Nanobody variants against Nocardia RNA polymerase subunit beta

Target, from Nocardia DNA-directed RNA polymerase subunit beta: MEYVPFGDTPYTRCLYYRQVCNLPASIDPPELGRIVIRADNVWALMMPSALGLAVKKDLQRCRTHEAGDGAGPIISHVRSGRWSFLIQPDLPDDTALFAEMFRLDVSVVRTGATIALPSPTDRGELFRRWIQPPRSDFRPSGSIVIESIRACAGHSGWLRTPTGPAR

Starting nanobody, numbered sequentially rather than by an antibody scheme: EVQLVESGGGLVQPGGSLRLSCAASGFTISRYPMSWVRQAPGKGLEWIGRILARGSLKYNPSLKSLVTISRDNSKNTLYLQMNSLRAEDTATYYCATLIFDPETFTGKIYWGQGTTVTVSS

Modelled complex:
């Protein structure tokens, strides 16, 4: 028996996301074949693509846990120039953290929000696509991705914070 | 080569319990979804449940109270615990896996040979 297409329609792609990746995906609206998840057991960190590339490389260097995809699933939102890292829903409800992320142009997508996933019906160069496709139900800890954001933003000059009170 | 070998079937009385095993070879079960499926005599396939790579479980709602799926990654073996068995649970029980390429969204389903459970007094 040979390999066959699986996930090349909105329905079968949604089955792959649900049954292999443990993503709570649904097709909405059905006539457009758009695939979305409602964030609950999955959150996201959305950031500019340049920061996203640096974070992806950082996470892959030292944090691989299975099959070499330690950065987890990453979506490119081509029209807005932003990448979404799918993460575990393990970030604290911490206003200082959210303010820090806001200053770095990083959006924290939490429970109740909708995240669009790539669908086979997505067409054209300006539609969302996987930078790193999901291979399993693996997703990195949100705190690990936050630490990588902080490190990468410091290198790129994104985080020009004071050196401390002793300045 | 990928192989799945079920065992542990046999005759059991109503109300009894049974644990089925699925020994896997040719792949690492902790990297792929693993499922249990059954087929009663003269009937179609009935999905029982599955365990994902990171341990996430899902069950057929009509069977959820009667079955438990687990695995032992060191033995590369999947298990199905069945409790409070009834005559209608008489079936051949199969394990299955999907081995896939996420870059192309192509895959192949592998099945075991099955193990037969008979619930009868």
């Amino acid at each position: 028996m040979e390999y066959v297409p699986f996930g090349d329609t909105p329905y079968t792609r949604c089955l792959y996301y649900r049954q292999v990746c443990n993503l709570p995906a649904s097709i909405d609206p059905p006539e457009l074949g758009r695939i979305v998840i409602r964030a609950d057991n999955v959150w996201a960190l959305m950031m500019p693509s340049a920061l996203g590339l640096a974070v992806k490389k950082d996470l892959q260097r030292c944090r691989t846990h299975e099959a070499g995809d330690g950065a987890g699933p990453i979506i490119s939102h081509v029209r807005s120039g932003r990448w979404s890292f799918l993460i575990q829903p393990d970030l604290p409800d911490d206003t200082a953290l959210f303010a820090e992320m806001f200053r770095l142009d990083v959006s924290v997508v939490r429970t109740g929000a909708t995240i669009a996933l790539p669908s086979p019906t997505d067409r054209g160069e300006l539609f969302r696509r996987w930078i790193q496709p999901p291979r399993s139900d693996f997703r990195p800890s949100g705190s690990i991705v936050i630490e990588s954001i902080r490190a990468c933003a410091g290198h790129s000059g994104w985080l020009r914070t004071p050196t401390g009170p002793a300045r | 080569e990928v192989q799945l070998v079920e065992s542990g079937g046999g005759l059991v009385q109503p109300g009894g319990s049974l644990r089925l095993s699925c020994a896997a070879s040719g792949f690492t079960i902790s990297r792929y979804p693993m499922s249990w499926v059954r087929q009663a005599p003269g009937k179609g396939l009935e999905w029982i449940g599955r365990i994902l790579a990171r341990g996430s479980l899902k069950y057929n709602p009509s069977l959820k109270s009667l079955v438990t799926i687990s695995r032992d990654n060191s033995k590369n073996t999947l298990y199905l615990q069945m409790n409070s068995l009834r005559a209608e649970d008489t079936a051949t029980y199969y394990c299955a896996t999907l081995i896939f390429d996420p870059e192309t969204f192509t895959g192949k389903i592998y099945w075991g040979q099955g193990t037969t459970v008979t619930v009868s007094s």

All structures and outcomes below were predicted by computation, and none was measured in an experiment.

Trial 1. As a result of Pro102→Phe + Thr106→Ser in the binder's CDR3, predicted affinity fell sharply from that of the starting design. Pro102 had rested against target Arg135, and Thr106 against target Val4 and Pro5. The variant could not be placed reliably, and neither mutation could be blamed alone.

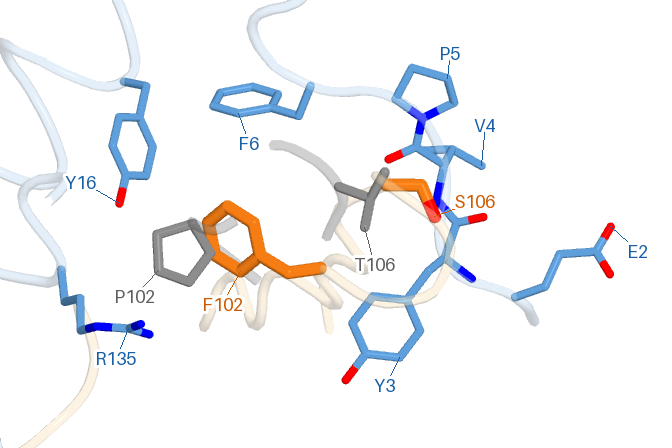
Pro102→Phe + Thr106→Ser overlaid on the earlier pose near target Val4, Pro5 and Arg135, with old side chains gray, new ones orange and target residues blue. These views use one predicted model apiece and draw its polar contacts as dashes; only those that persist from model to model count as bonds in the text.

Trial 2. Introducing Gly107→Val into CDR3 greatly lowered predicted affinity. Gly107 had formed a backbone-to-backbone hydrogen bond with target Val4, a strand residue, whereas the variant had no dependable binding geometry. Glycine lacks a side chain, so branched valine may have crowded this close approach.

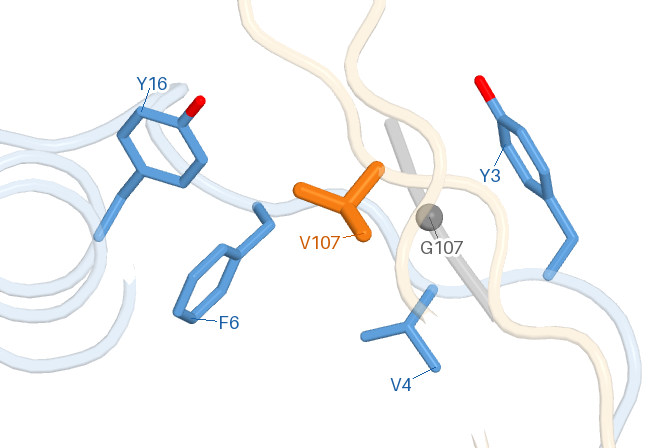
Gly107→Val beside target Tyr3, Val4 and Phe6.

Trial 3. Between the current lead and the CDR2 variant Leu52→Glu + Ser56→Thr, the lead was predicted to bind far better. Leu52 had touched target Val20, Asn22 and Asp137, and Ser56 had hydrogen-bonded to that same Asn22. A carboxylate could be unwelcome between a nonpolar valine and an acidic aspartate, but the variant's placement was uncertain and the mutations were not separated.

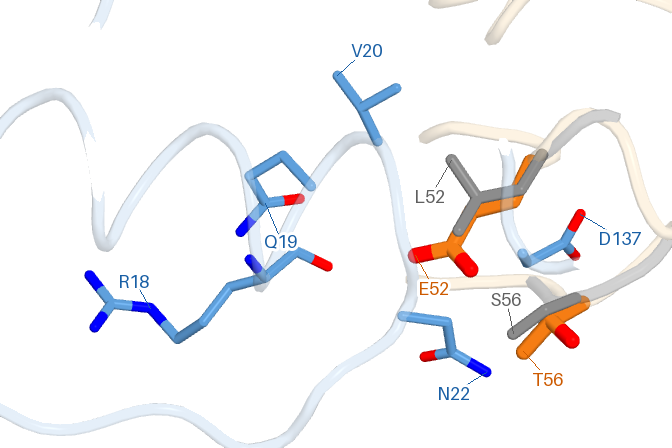
Leu52→Glu + Ser56→Thr overlaid on the earlier pose near target Val20, Asn22 and Asp137.

Trial 4. With Pro102→Trp, modelled affinity decreased. Proline had lain against target Arg135, but no trustworthy arrangement emerged for tryptophan. The loop may have depended on proline's compact ring or its restraint of the backbone.

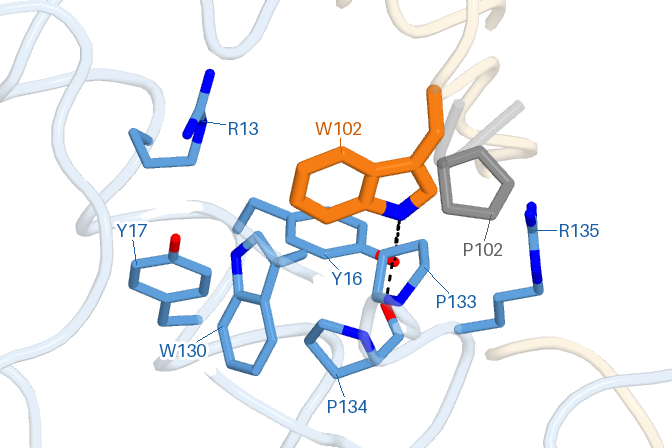
Pro102→Trp near target Tyr16, Trp130 and Arg135.

Trial 5. Putting Arg54→Lys + Phe100→Thr into the binder lowered its expected affinity steeply. In CDR2, Arg54 had made a salt bridge with target Glu66 and contacted target Asp137 and Phe138. In CDR3, Phe100 had nestled against target Tyr16, Val20 and Arg135. Losing that aromatic surface was a plausible cost, although the variant's contacts were unresolved and neither mutation was tried alone.

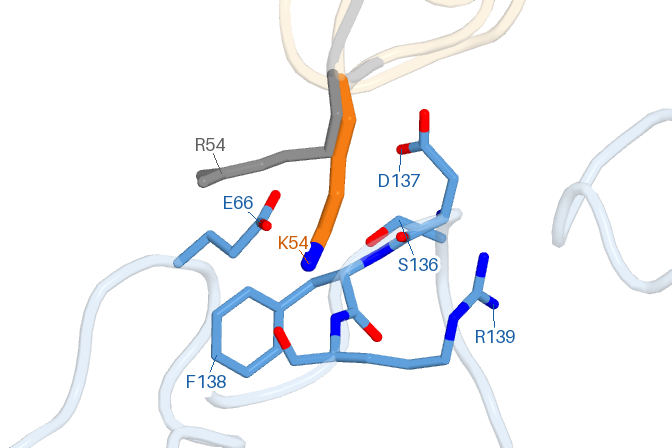
Arg54→Lys overlaid on the earlier pose near target Glu66, Asp137 and Phe138.

Trial 6. Of the current lead and the Gly107→Tyr variant, the better predicted binder was the lead, by a wide margin. Glycine's backbone pairing with target Val4 gave way to an uncertain pose. Since tyrosine and valine differ in shape, the shared problem was probably added bulk or lost backbone freedom.

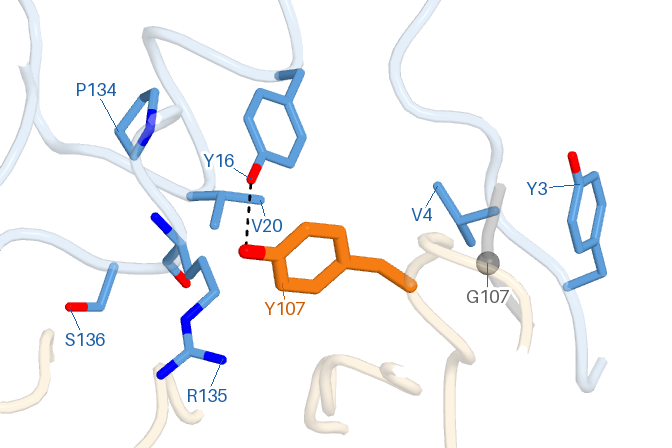
Gly107→Tyr with target Val4, Tyr16 and Arg135.

Trial 7. As a result of Asp101→Asn + Ile109→Arg in CDR3, predicted affinity increased, and this variant replaced the starting design as the current lead. Position 101 made no persistent target contact before or after, while Arg109, unlike isoleucine, paired its backbone with that of target Glu2. Elsewhere, binder Arg50 met target Gln19, binder Ser56 hydrogen-bonded to target Asp137, and binder Phe105 reached target Trp130. These scattered gains suggested that the interface had resettled, though neither mutation could take sole credit.

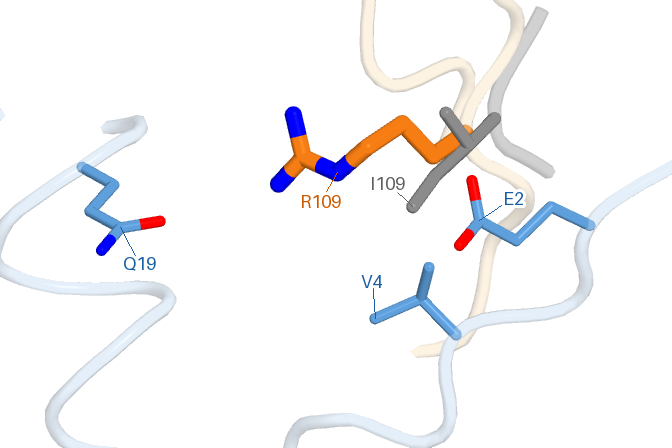
Ile109→Arg near target Glu2, Val4 and Gln19.

Trial 8. Introducing Leu52→Phe raised predicted affinity, and it joined the previous two mutations in the current lead. Phenylalanine kept leucine's contacts with target Val20, Asn22 and Asp137 and added target Gln19 and Cys21. Binder Pro33 also came against target Val20, and binder Arg109 hydrogen-bonded to target Gln19. The broader ring probably covered the end of this target helix more fully.

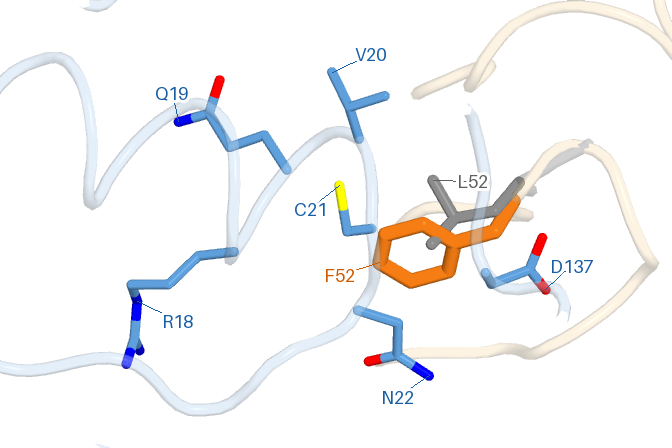
Leu52→Phe beside target Gln19, Val20, Cys21, Asn22 and Asp137.

Trial 9. When Gly107→Arg + Arg109→Lys was compared with the current lead, the lead was expected to bind much better. Gly107 by then only grazed target Tyr3, Val4 and Phe6, while Arg109 hydrogen-bonded to target Gln19. The variant found no convincing pose. Arginine may have distorted the loop at 107, and the shorter lysine may have missed the hydrogen bond.

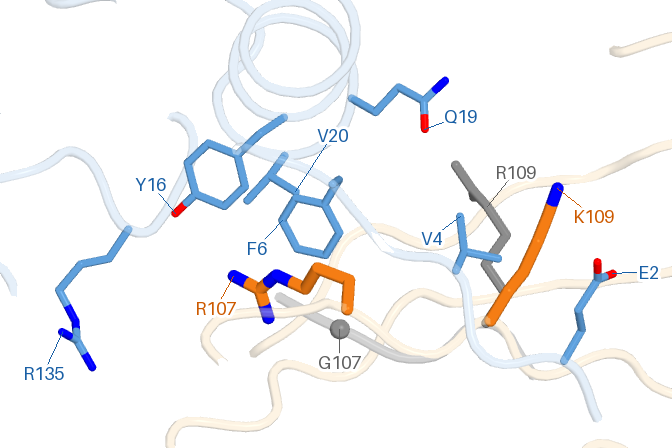
Gly107→Arg + Arg109→Lys overlaid on the earlier pose near target Val4, Phe6 and Gln19.

Trial 10. Following Phe105→Gln in CDR3, computed affinity decreased. The ring had sat among target Phe6, Gly7, Arg13 and Tyr16, spanning a loop and a helix. Glutamine offered only a backbone hydrogen bond to target Phe6, and binder Pro33 lost touch with target Val20. A flexible polar side chain apparently could not replace the ring's packing.

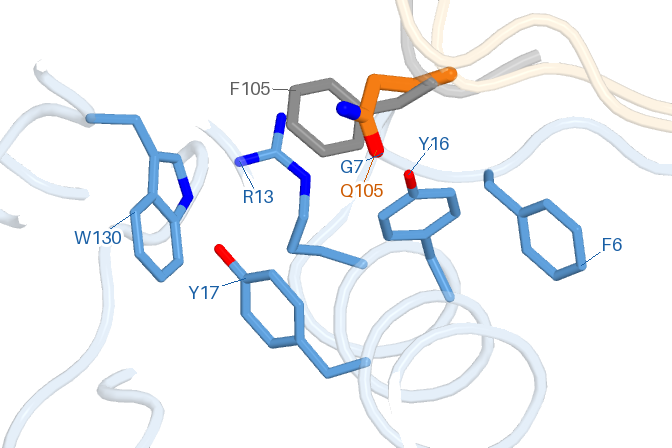
Phe105→Gln among target Phe6, Gly7, Arg13 and Tyr16.

Trial 11. Introducing Pro33→Trp + Lys108→Leu cut predicted affinity severely. Pro33 in CDR1 had contacted target Val20, and Lys108 in CDR3 had lain along target Met1 and Tyr3. Tryptophan may have been too large, but with paired mutations and no reliable complex, the cause stayed open.

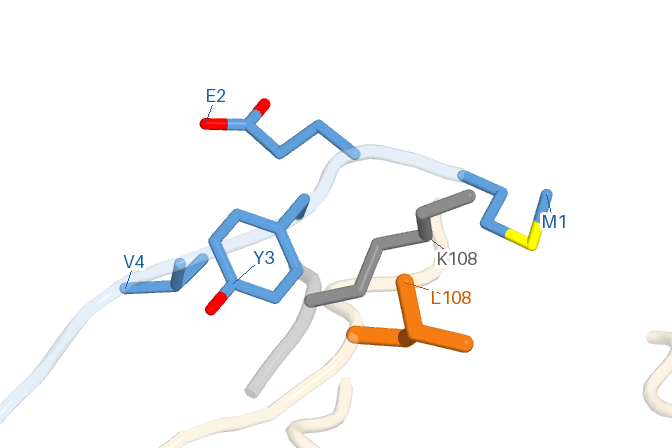
Lys108→Leu near target Met1, Glu2 and Tyr3.

Trial 12. Of the current lead and the Arg54→Gly variant, neither was clearly the better predicted binder, so the lead stayed. Arginine had hydrogen-bonded to the backbone of target Ala67 and leaned on target Ala67, Asp137 and Phe138. Glycine kept only the bond from its own backbone to target Asp137, while binder Ala53 lost a similar bond. The arginine side chain therefore seemed to contribute less than its contacts implied.

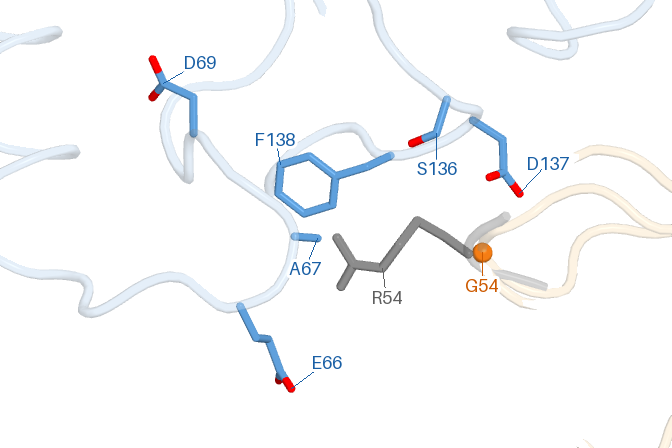
Arg54→Gly near target Ala67, Asp137 and Phe138.

Trial 13. As a result of Phe105→Ile + Gly107→Ala, predicted affinity dropped steeply. Ile105 touched target Phe6 and bonded to its backbone, but lacked the ring's contacts with target Gly7, Arg13 and Tyr16. Where glycine had made only glancing contact, Ala107 paired with the backbone of target Val4 and touched target Phe6. Lost aromatic packing, strain from alanine's methyl group, or both may have outweighed these bonds.

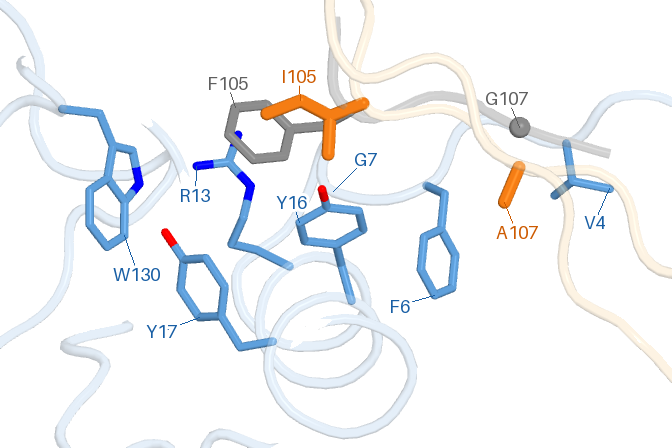
Phe105→Ile + Gly107→Ala with target Val4, Phe6, Arg13 and Tyr16.

Trial 14. Introducing Lys58→Arg into CDR2 kept modelled affinity about level, and it was not carried forward. Lysine had just brushed target Asn22. Arginine pressed against it but brought its positive charge near target Arg18, so better packing and repulsion may have cancelled.

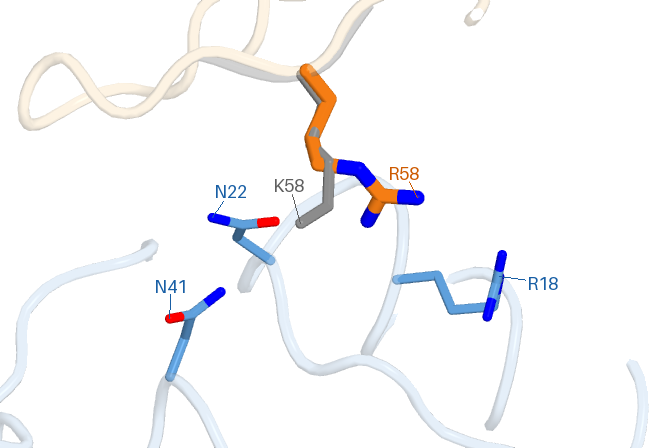
Lys58→Arg beside target Arg18 and Asn22.

Trial 15. Between the current lead and the Gly107→Arg variant, the lead was by far the stronger predicted binder. Glycine had skimmed target Tyr3, Val4 and Phe6, whereas the variant could not be positioned with confidence. This mutation was thus damaging even without its partner from trial 9, again suggesting a need for smallness or flexibility.

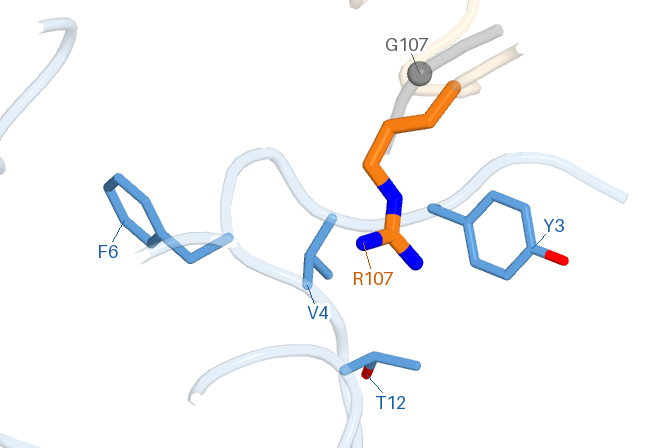
Gly107→Arg near target Tyr3, Val4 and Phe6.

Trial 16. With Phe100→Tyr, predicted affinity held roughly steady, and the current lead was retained. Tyrosine preserved the ring's contacts with target Tyr16 and Val20, and also touched target Arg135 and hydrogen-bonded to its backbone. That bond may merely have repaid the cost of stripping water from the hydroxyl.

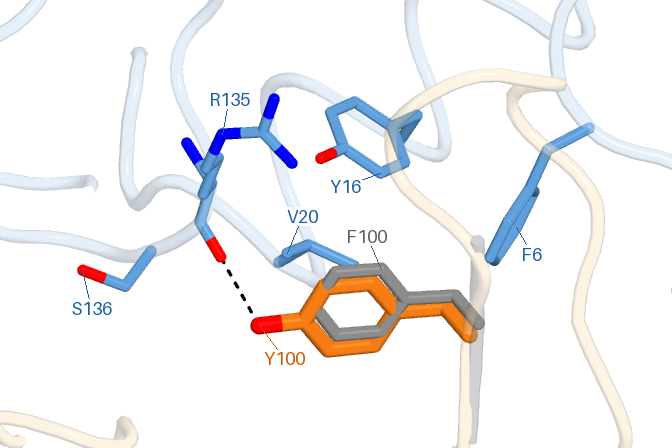
Phe100→Tyr with target Tyr16, Val20 and Arg135.

The best design overall was the trial 8 variant, carrying Leu52→Phe + Asp101→Asn + Ile109→Arg. Its interface was modelled confidently, and it was predicted to bind far better than the start.

Final sequence: EVQLVESGGGLVQPGGSLRLSCAASGFTISRYPMSWVRQAPGKGLEWIGRIFARGSLKYNPSLKSLVTISRDNSKNTLYLQMNSLRAEDTATYYCATLIFNPETFTGKRYWGQGTTVTVSS

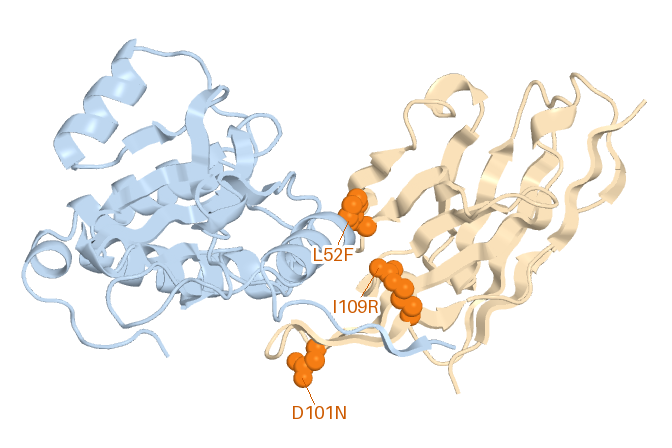
The final complex, with the target pale blue, the binder pale orange and the Leu52→Phe + Asp101→Asn + Ile109→Arg side chains as orange spheres.

The predictions favored aromatic binder residues around the target helix: Phe52 against target Gln19 through Asn22, Phe105 between target Phe6 and Tyr16, and phenylalanine or tyrosine at 100 over target Tyr16 and Val20. They also favored binder Asn101 together with Arg109, which hydrogen-bonded to target Gln19. CDR3 did best with glycine at 107 and proline at 102, next to the salt bridge from binder Glu103 to target Arg135. Binder positions 54 and 58 tolerated glycine and arginine, respectively.

The predictions argued against bulk at binder positions 102 and 107 and against removing the ring at 105. Less certainly, because each came paired with another mutation, they disfavored an acid at 52, threonine at 100 and tryptophan at 33.